Researcher: The target is a DUF1659 domain-containing protein from Phascolarctobacterium.

Target sequence: MKGAENMTVSKNPTSLKLSMDVENGTNSLGAMQTKSTSVGSVRLDAEAAKCLAVTEAIGELMSHAVVNVYVTEKAELDKAE

Starting nanobody: QVQLVESGGGLVQAGGSLRLSCAASGFTDDPLGTWWYRQAPGKEREWVAAIFYDVEITWYADSVKGRFTISRDNAKNTVYLQMNSLKPEDTAVYYCNVATEERGGPLQHYWGQGTQVTVSA

Computed backbone of the complex, before any changes:
Amino acid sequence: MKGAENMTVSKNPTSLKLSMDVENGTNSLGAMQTKSTSVGSVRLDAEAAKCLAVTEAIGELMSHAVVNVYVTEKAELDKAE
Amino acid sequence: QVQLVESGGGLVQAGGSLRLSCAASGFTDDPLGTWWYRQAPGKEREWVAAIFYDVEITWYADSVKGRFTISRDNAKNTVYLQMNSLKPEDTAVYYCNVATEERGGPLQHYWGQGTQVTVSA
């Protein structure tokens, strides 16, 4: 059968979302602040390196430095078959 | 040789619509994406919209969000900018810019010649 997961349960990705934290000034203590920014849904097989290239380009277009980049997967868990 | 040809500009009344096209040729690899910029007389060039091909992401400047839509016809290697609800402030020369990834280096940018959009009150 397969993997380390339960053999009677499947995990079916349904969406992949790209988001980033960008620099957003400093607080009164001088610490850098970030702002969470949703980039959008990407195709399920998007490569991480390409996602990084895209967020870097968006950061340049917005004139904000990109601090962190995240990919969030939503997947349906399905039992029975 | 790389070539970019913009078209679709013209004169339109406020509230009207135009669709700009950017036809690309001469690229050996698929680019990262296409940006649209505009430059009004006496103003600095400003970014308007971007489309990223592989991951299928679009991104817009706040001033045009909800009014402009960027899209691509992959078969024709052509990117479109649909501009709705046009305002006199949208009057500018519009440029397409294609960005390519170089191995390990910064993006390389190719520019078109521009197409004039004029929105009358």

Modeller: Every structure and effect on binding here is a model's prediction, with no assay behind it.

Researcher: Numbering sequentially along each chain, what do W35F in CDR1 and L107I in CDR3 do?

Modeller: The binder's Trp35 rests on the target's helical Ala57 and Leu61, while Leu107 grazes Ala57. The pair is predicted to weaken binding, so the starting design remains the template. Phe35 keeps only Leu61, and Ile107 has no stable contact. Reduced cover of Ala57 may contribute, but neither substitution is isolated.

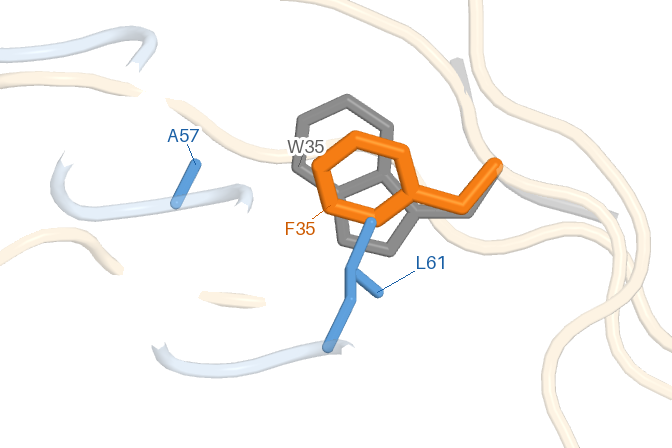
W35F beside target Ala57 and Leu61, with the old side chain gray, the new one orange and target residues blue. Each close-up shows one of several predicted models, with close polar atoms joined by dashes; the text counts only contacts that most of the models share.

Researcher: What about F52Y, in CDR2?

Modeller: Phe52 lies against Val54, Ala57 and Ile58 on the target helix. Computed binding goes down sharply, and no reliable pose emerges. This nonpolar patch probably has neither room nor a partner for the added hydroxyl.

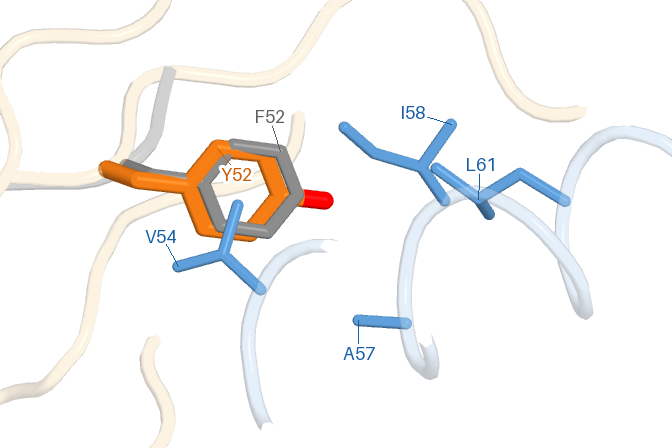
F52Y with target Val54, Ala57, Ile58 and Leu61.

Researcher: And F52M, V55T and E101T together?

Modeller: Besides Phe52's patch, this involves Val55, which touches target Val42, Lys50 and Val54, and CDR3's Glu101, which forms a salt bridge with Lys50. Predicted affinity falls steeply. The binder cannot be placed with confidence. Losing the ring, adding polarity or removing the charge could each be responsible.

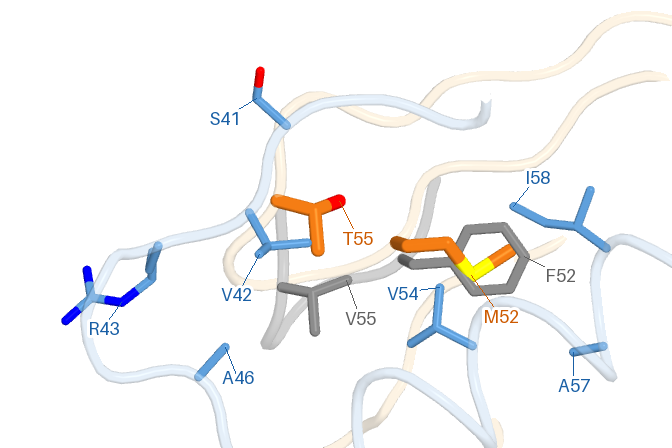
V55T and F52M with target Val42, Arg43, Val54, Ala57 and Ile58.

Researcher: How do V55W and I57L fare in CDR2?

Modeller: Val55 sits against target Val42, Lys50 and Val54, and Ile57 against the strand at Val39, Gly40 and Val42. This variant comes out behind in the prediction. Trp55 additionally reaches Arg43, Ala46 and Cys51, Leu57 loses Val42, and the binder's Asp54 switches its salt bridge from Arg43 to Lys50. The bulky ring may displace the loop despite touching more.

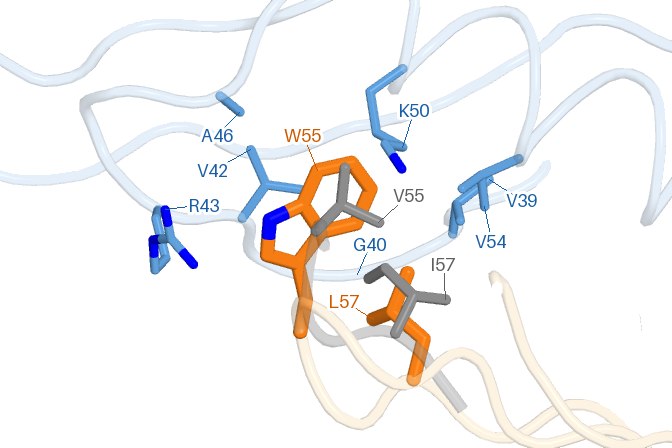
V55W and I57L with target Val39, Val42, Arg43, Lys50 and Val54.

Researcher: What happens with D30E and W35Y in CDR1?

Modeller: Asp30 has no lasting target contact, and Trp35 covers target Ala57 and Leu61. Computed binding goes up, and this becomes the template. Glu30 is also unengaged, Tyr35 touches only Leu61, and the binder's Glu56 now meets Arg43. These contacts don't readily explain the gain, though Ala57 evidently need not touch this ring.

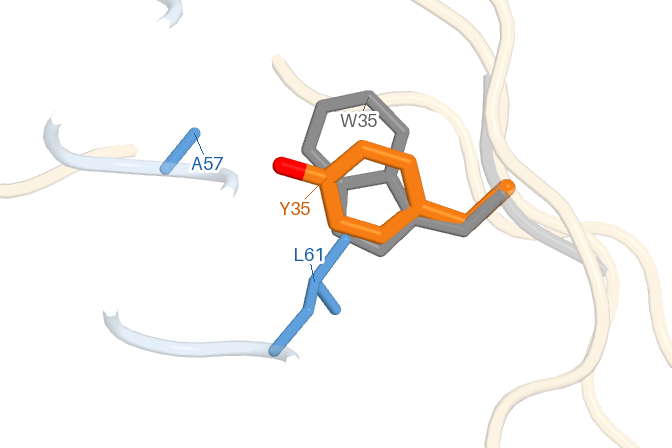
W35Y with target Ala57 and Leu61.

Researcher: Does Y53F in CDR2 matter?

Modeller: Tyr53 makes no consistent contact with the target. Predicted affinity is about the same, so the template stands. Phe53 stays clear too, suggesting the hydroxyl contributes little.

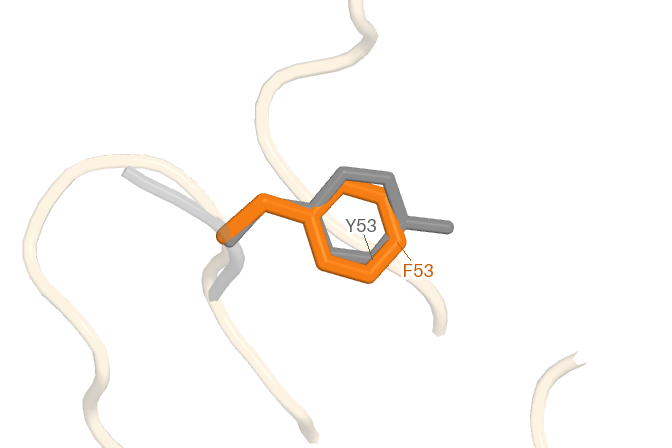
Y53F, with no target residue near enough to draw.

Researcher: What about W59F, further along CDR2?

Modeller: Trp59 spans the target's strand residues Thr37 and Val39 and helix residues Ile58 and Met62. Computed binding holds roughly level, and Trp59 stays. Phe59 keeps only the helix contacts, while binder Leu32 settles on Val54 and binder Val55 gains a backbone hydrogen bond to Arg43. Those gains may compensate, or the helix contacts may suffice.

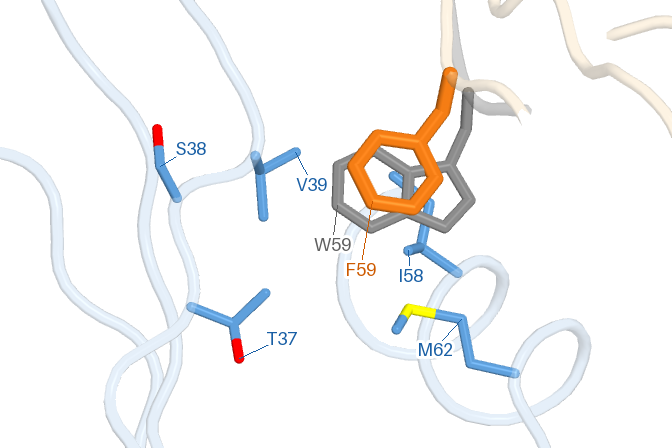
W59F with target Thr37, Val39, Ile58 and Met62.

Researcher: And D54N with I57E?

Modeller: CDR2's Asp54 has a salt bridge and a backbone hydrogen bond with target Arg43, and touches Lys50. Ile57 lies along Val39, Gly40 and Val42. The prediction is essentially a tie, leaving the template in place. Asn54 bonds to Arg43 backbone to backbone, and Glu57 touches Gly40 and hydrogen-bonds to Ser41's backbone. The binder's Glu30 takes over the Arg43 salt bridge, perhaps offsetting lost packing.

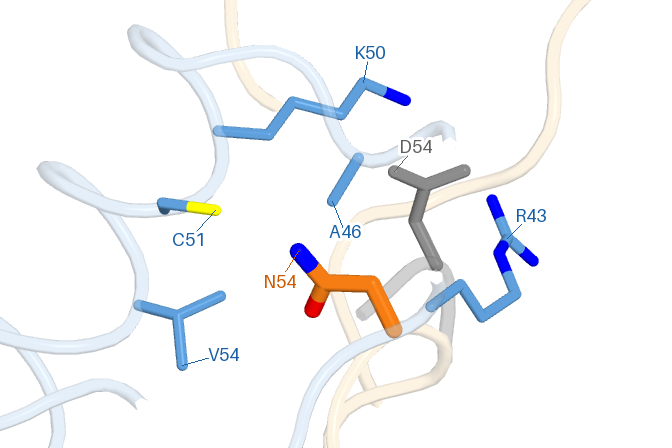
D54N with target Arg43, Ala46 and Lys50.

Researcher: What do L32K and L107I do?

Modeller: CDR1's Leu32 lightly brushes target Lys50, Ala53, Val54 and Ala57, and Leu107 skims Ala57. The result is expected to be a weaker binder. Lys32 puts a positive charge near Lys50, and Ile107 loses contact. Binder Glu101 loses its bridge to Lys50, and binder Asp54 trades Arg43 for Lys50. Repulsion is a plausible cause, though Ile107 may share the blame.

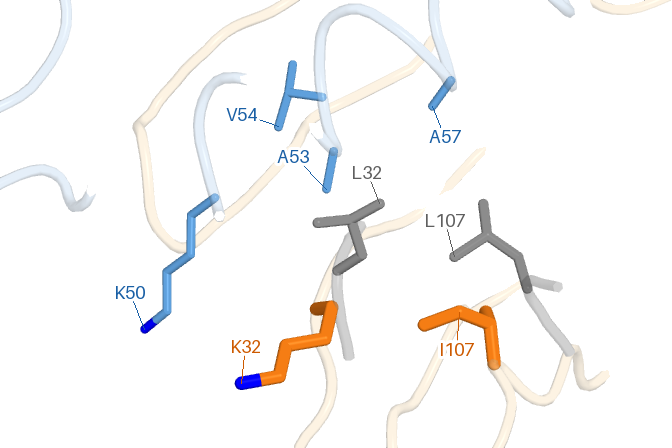
L32K and L107I with target Lys50, Ala53, Val54 and Ala57.

Researcher: How about L32I with F52D?

Modeller: Leu32 just reaches the target helix, where Phe52 covers Val54, Ala57 and Ile58. These substitutions are predicted to weaken binding greatly. Ile32 makes no stable contact, and Asp52 retains only Val54. A carboxylate on a nonpolar patch is probably costly, and every replacement of Phe52 so far accompanies a large predicted loss.

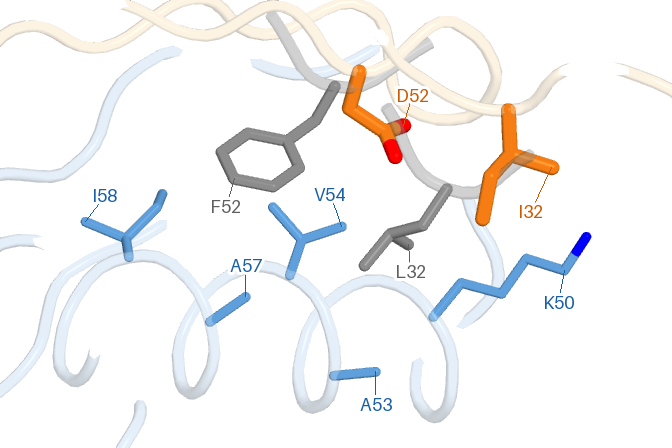
F52D and L32I with target Lys50, Ala53, Val54, Ala57 and Ile58.

Researcher: What does I57S do alone?

Modeller: Ile57 leans on the target strand at Val39, Gly40 and Val42. Predicted affinity rises, and Ser57 enters the template. Serine touches Val39 and hydrogen-bonds to its backbone. Binder Leu32 now rests on Lys50 and Val54, and framework Trp47 reaches Met62, although some CDR2 contacts with Arg43 and Lys50 lapse. A small hydroxyl-bearing side chain seems to suit the exposed strand backbone and may let the binder seat better.

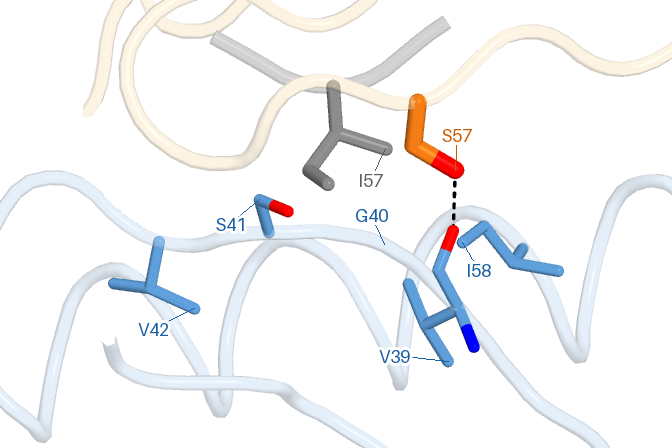
I57S with target Val39, Gly40, Ser41 and Val42.

Researcher: And L32T with D54E?

Modeller: Leu32 now contacts target Lys50, Ala53 and Val54. Asp54 forms salt bridges with Arg43 and Lys50, and a backbone-to-backbone bond with Arg43. Computed binding goes down. Thr32 loses Lys50. Glu54 keeps the Arg43 bridge and reaches Ala46 and Glu47's backbone, but drops the Lys50 bridge and the Arg43 backbone bond. The longer acid may fit poorly, or the shorter threonine may pack less well.

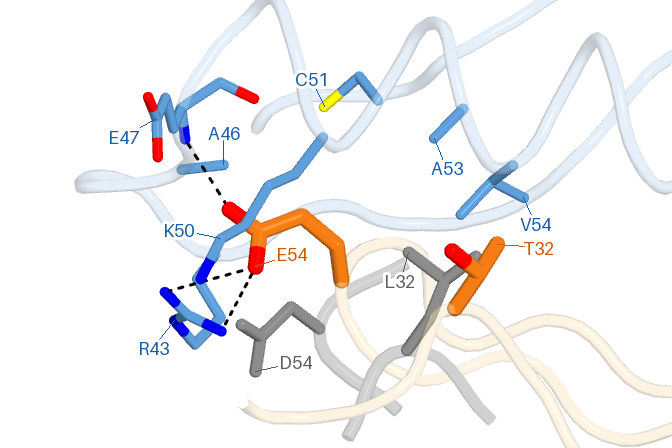
D54E and L32T with target Arg43, Ala46, Glu47, Lys50 and Val54.

Researcher: What if D54E comes with Y35W?

Modeller: Tyr35 touches target Leu61, and Asp54 pairs with Arg43 and Lys50. The combination comes out behind in the prediction. Trp35 regains Ala57, and Glu54 keeps the backbone bond but bridges only to Lys50, leaving Arg43's charge to binder Glu30. Both Glu54 variants do worse, which casts suspicion on its length, although neither isolates it.

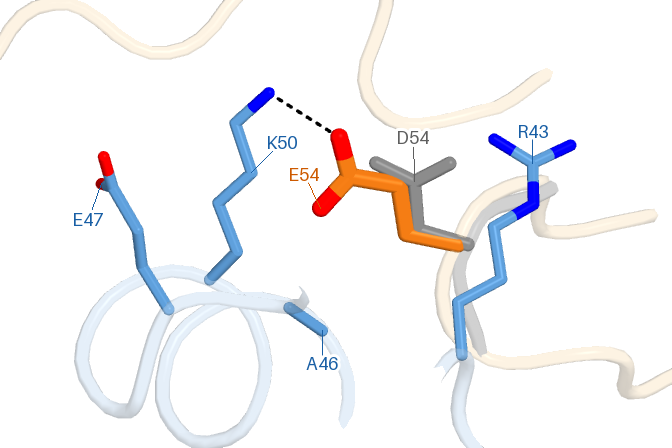
D54E with target Arg43, Ala46, Glu47 and Lys50.

Researcher: How do Y35F and D54G compare?

Modeller: These replace the same ring on target Leu61 and the same acid between Arg43 and Lys50. Computed binding barely moves, so neither is kept. Phe35 still meets Leu61, Gly54 preserves the Arg43 backbone bond, and binder Glu30 bridges to both Arg43 and Lys50. The charge at binder position 54 appears dispensable when Glu30 can stand in.

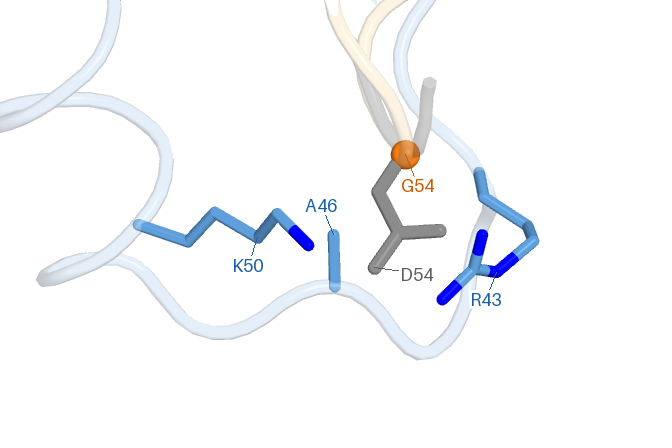
D54G with target Arg43, Ala46 and Lys50.

Researcher: What about D54A, E56D and E101L?

Modeller: Asp54 engages target Arg43 and Lys50, Glu56 bonds backbone to backbone with Ser41, and Glu101 now only grazes Lys50. This is expected to be a stronger binder, and all three join the template. Ala54 and Asp56 keep the backbone bonds, Glu30 bridges to Arg43, and Leu101 nestles against Ala49, Lys50 and Ala53. Leucine plausibly suits the alanines and lysine's hydrocarbon stem, but the credit cannot be divided.

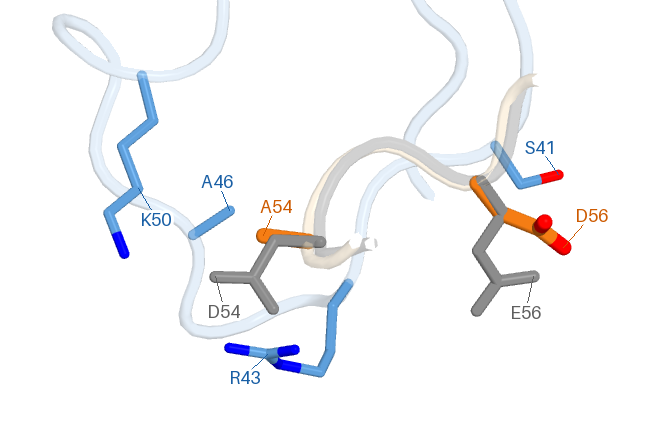
D54A and E56D with target Ser41, Arg43, Ala46 and Lys50.

Researcher: And Y53K with L107I?

Modeller: Tyr53 faintly touches target Arg43, and Leu107 brushes Ala53. Predicted affinity falls a long way. Lys53 has no stable contact, and Ile107 still brushes Ala53. Binder Ala54 loses its backbone bond to Arg43, and Glu30 its bond to Lys50. A positive charge near these basic residues, or loss of a ring supporting the loop, could unsettle CDR2. Ile107 may contribute too.

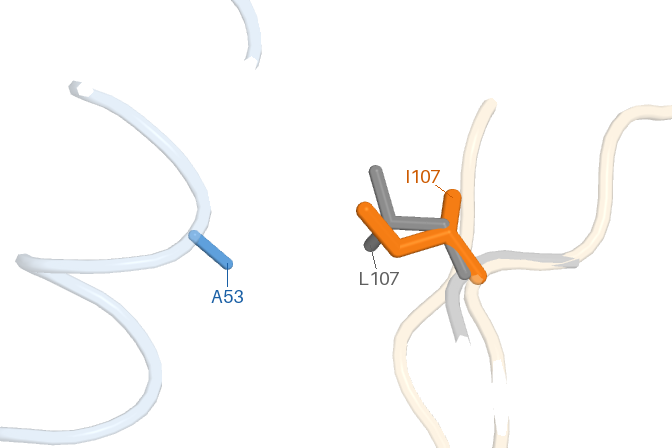
L107I with target Ala53.

Researcher: Which design is best overall?

Modeller: The template carrying D30E, W35Y, D54A, E56D, I57S and E101L. It is predicted to bind far more strongly than the start, with a confidently modelled interface.

Its sequence is: QVQLVESGGGLVQAGGSLRLSCAASGFTDEPLGTYWYRQAPGKEREWVAAIFYAVDSTWYADSVKGRFTISRDNAKNTVYLQMNSLKPEDTAVYYCNVATLERGGPLQHYWGQGTQVTVSA

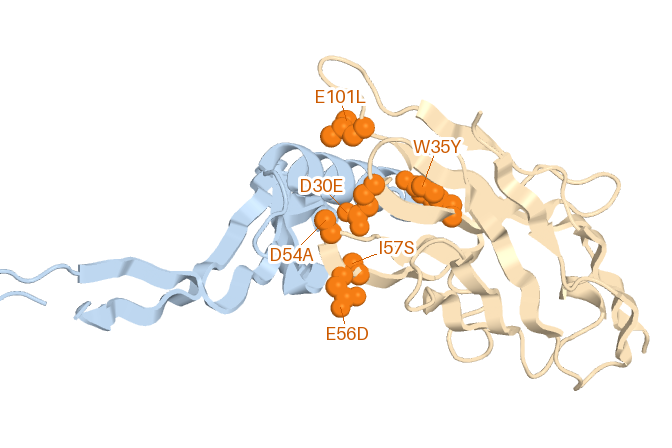
The final complex, with the target pale blue, the binder pale orange and side chains that differ from the start as orange spheres.

Researcher: What does this target want from a binder?

Modeller: The predictions favor nonpolar cover along its helix. That means Phe52 on target Val54, Ala57 and Ile58, with aromatic rings at binder positions 35, 47 and 59 around Leu61 and Met62. Leu32 and Leu101 lie by target Lys50 and Ala53, and a compact Val55 meets Leu18, Cys51 and Val54.

Along the target's strand and adjoining loop, they favor hydrogen bonds to the backbone: Ser57 to Val39, Asp56 to Ser41 and Ala54 to Arg43. An acid, here the binder's Glu30, answers Arg43's charge.

They argue most clearly against replacing Phe52, even with tyrosine. From combined substitutions, and so less certainly, they also disfavor lysine at binder positions 32 and 53, glutamate at 54, tryptophan at 55 and isoleucine at 107.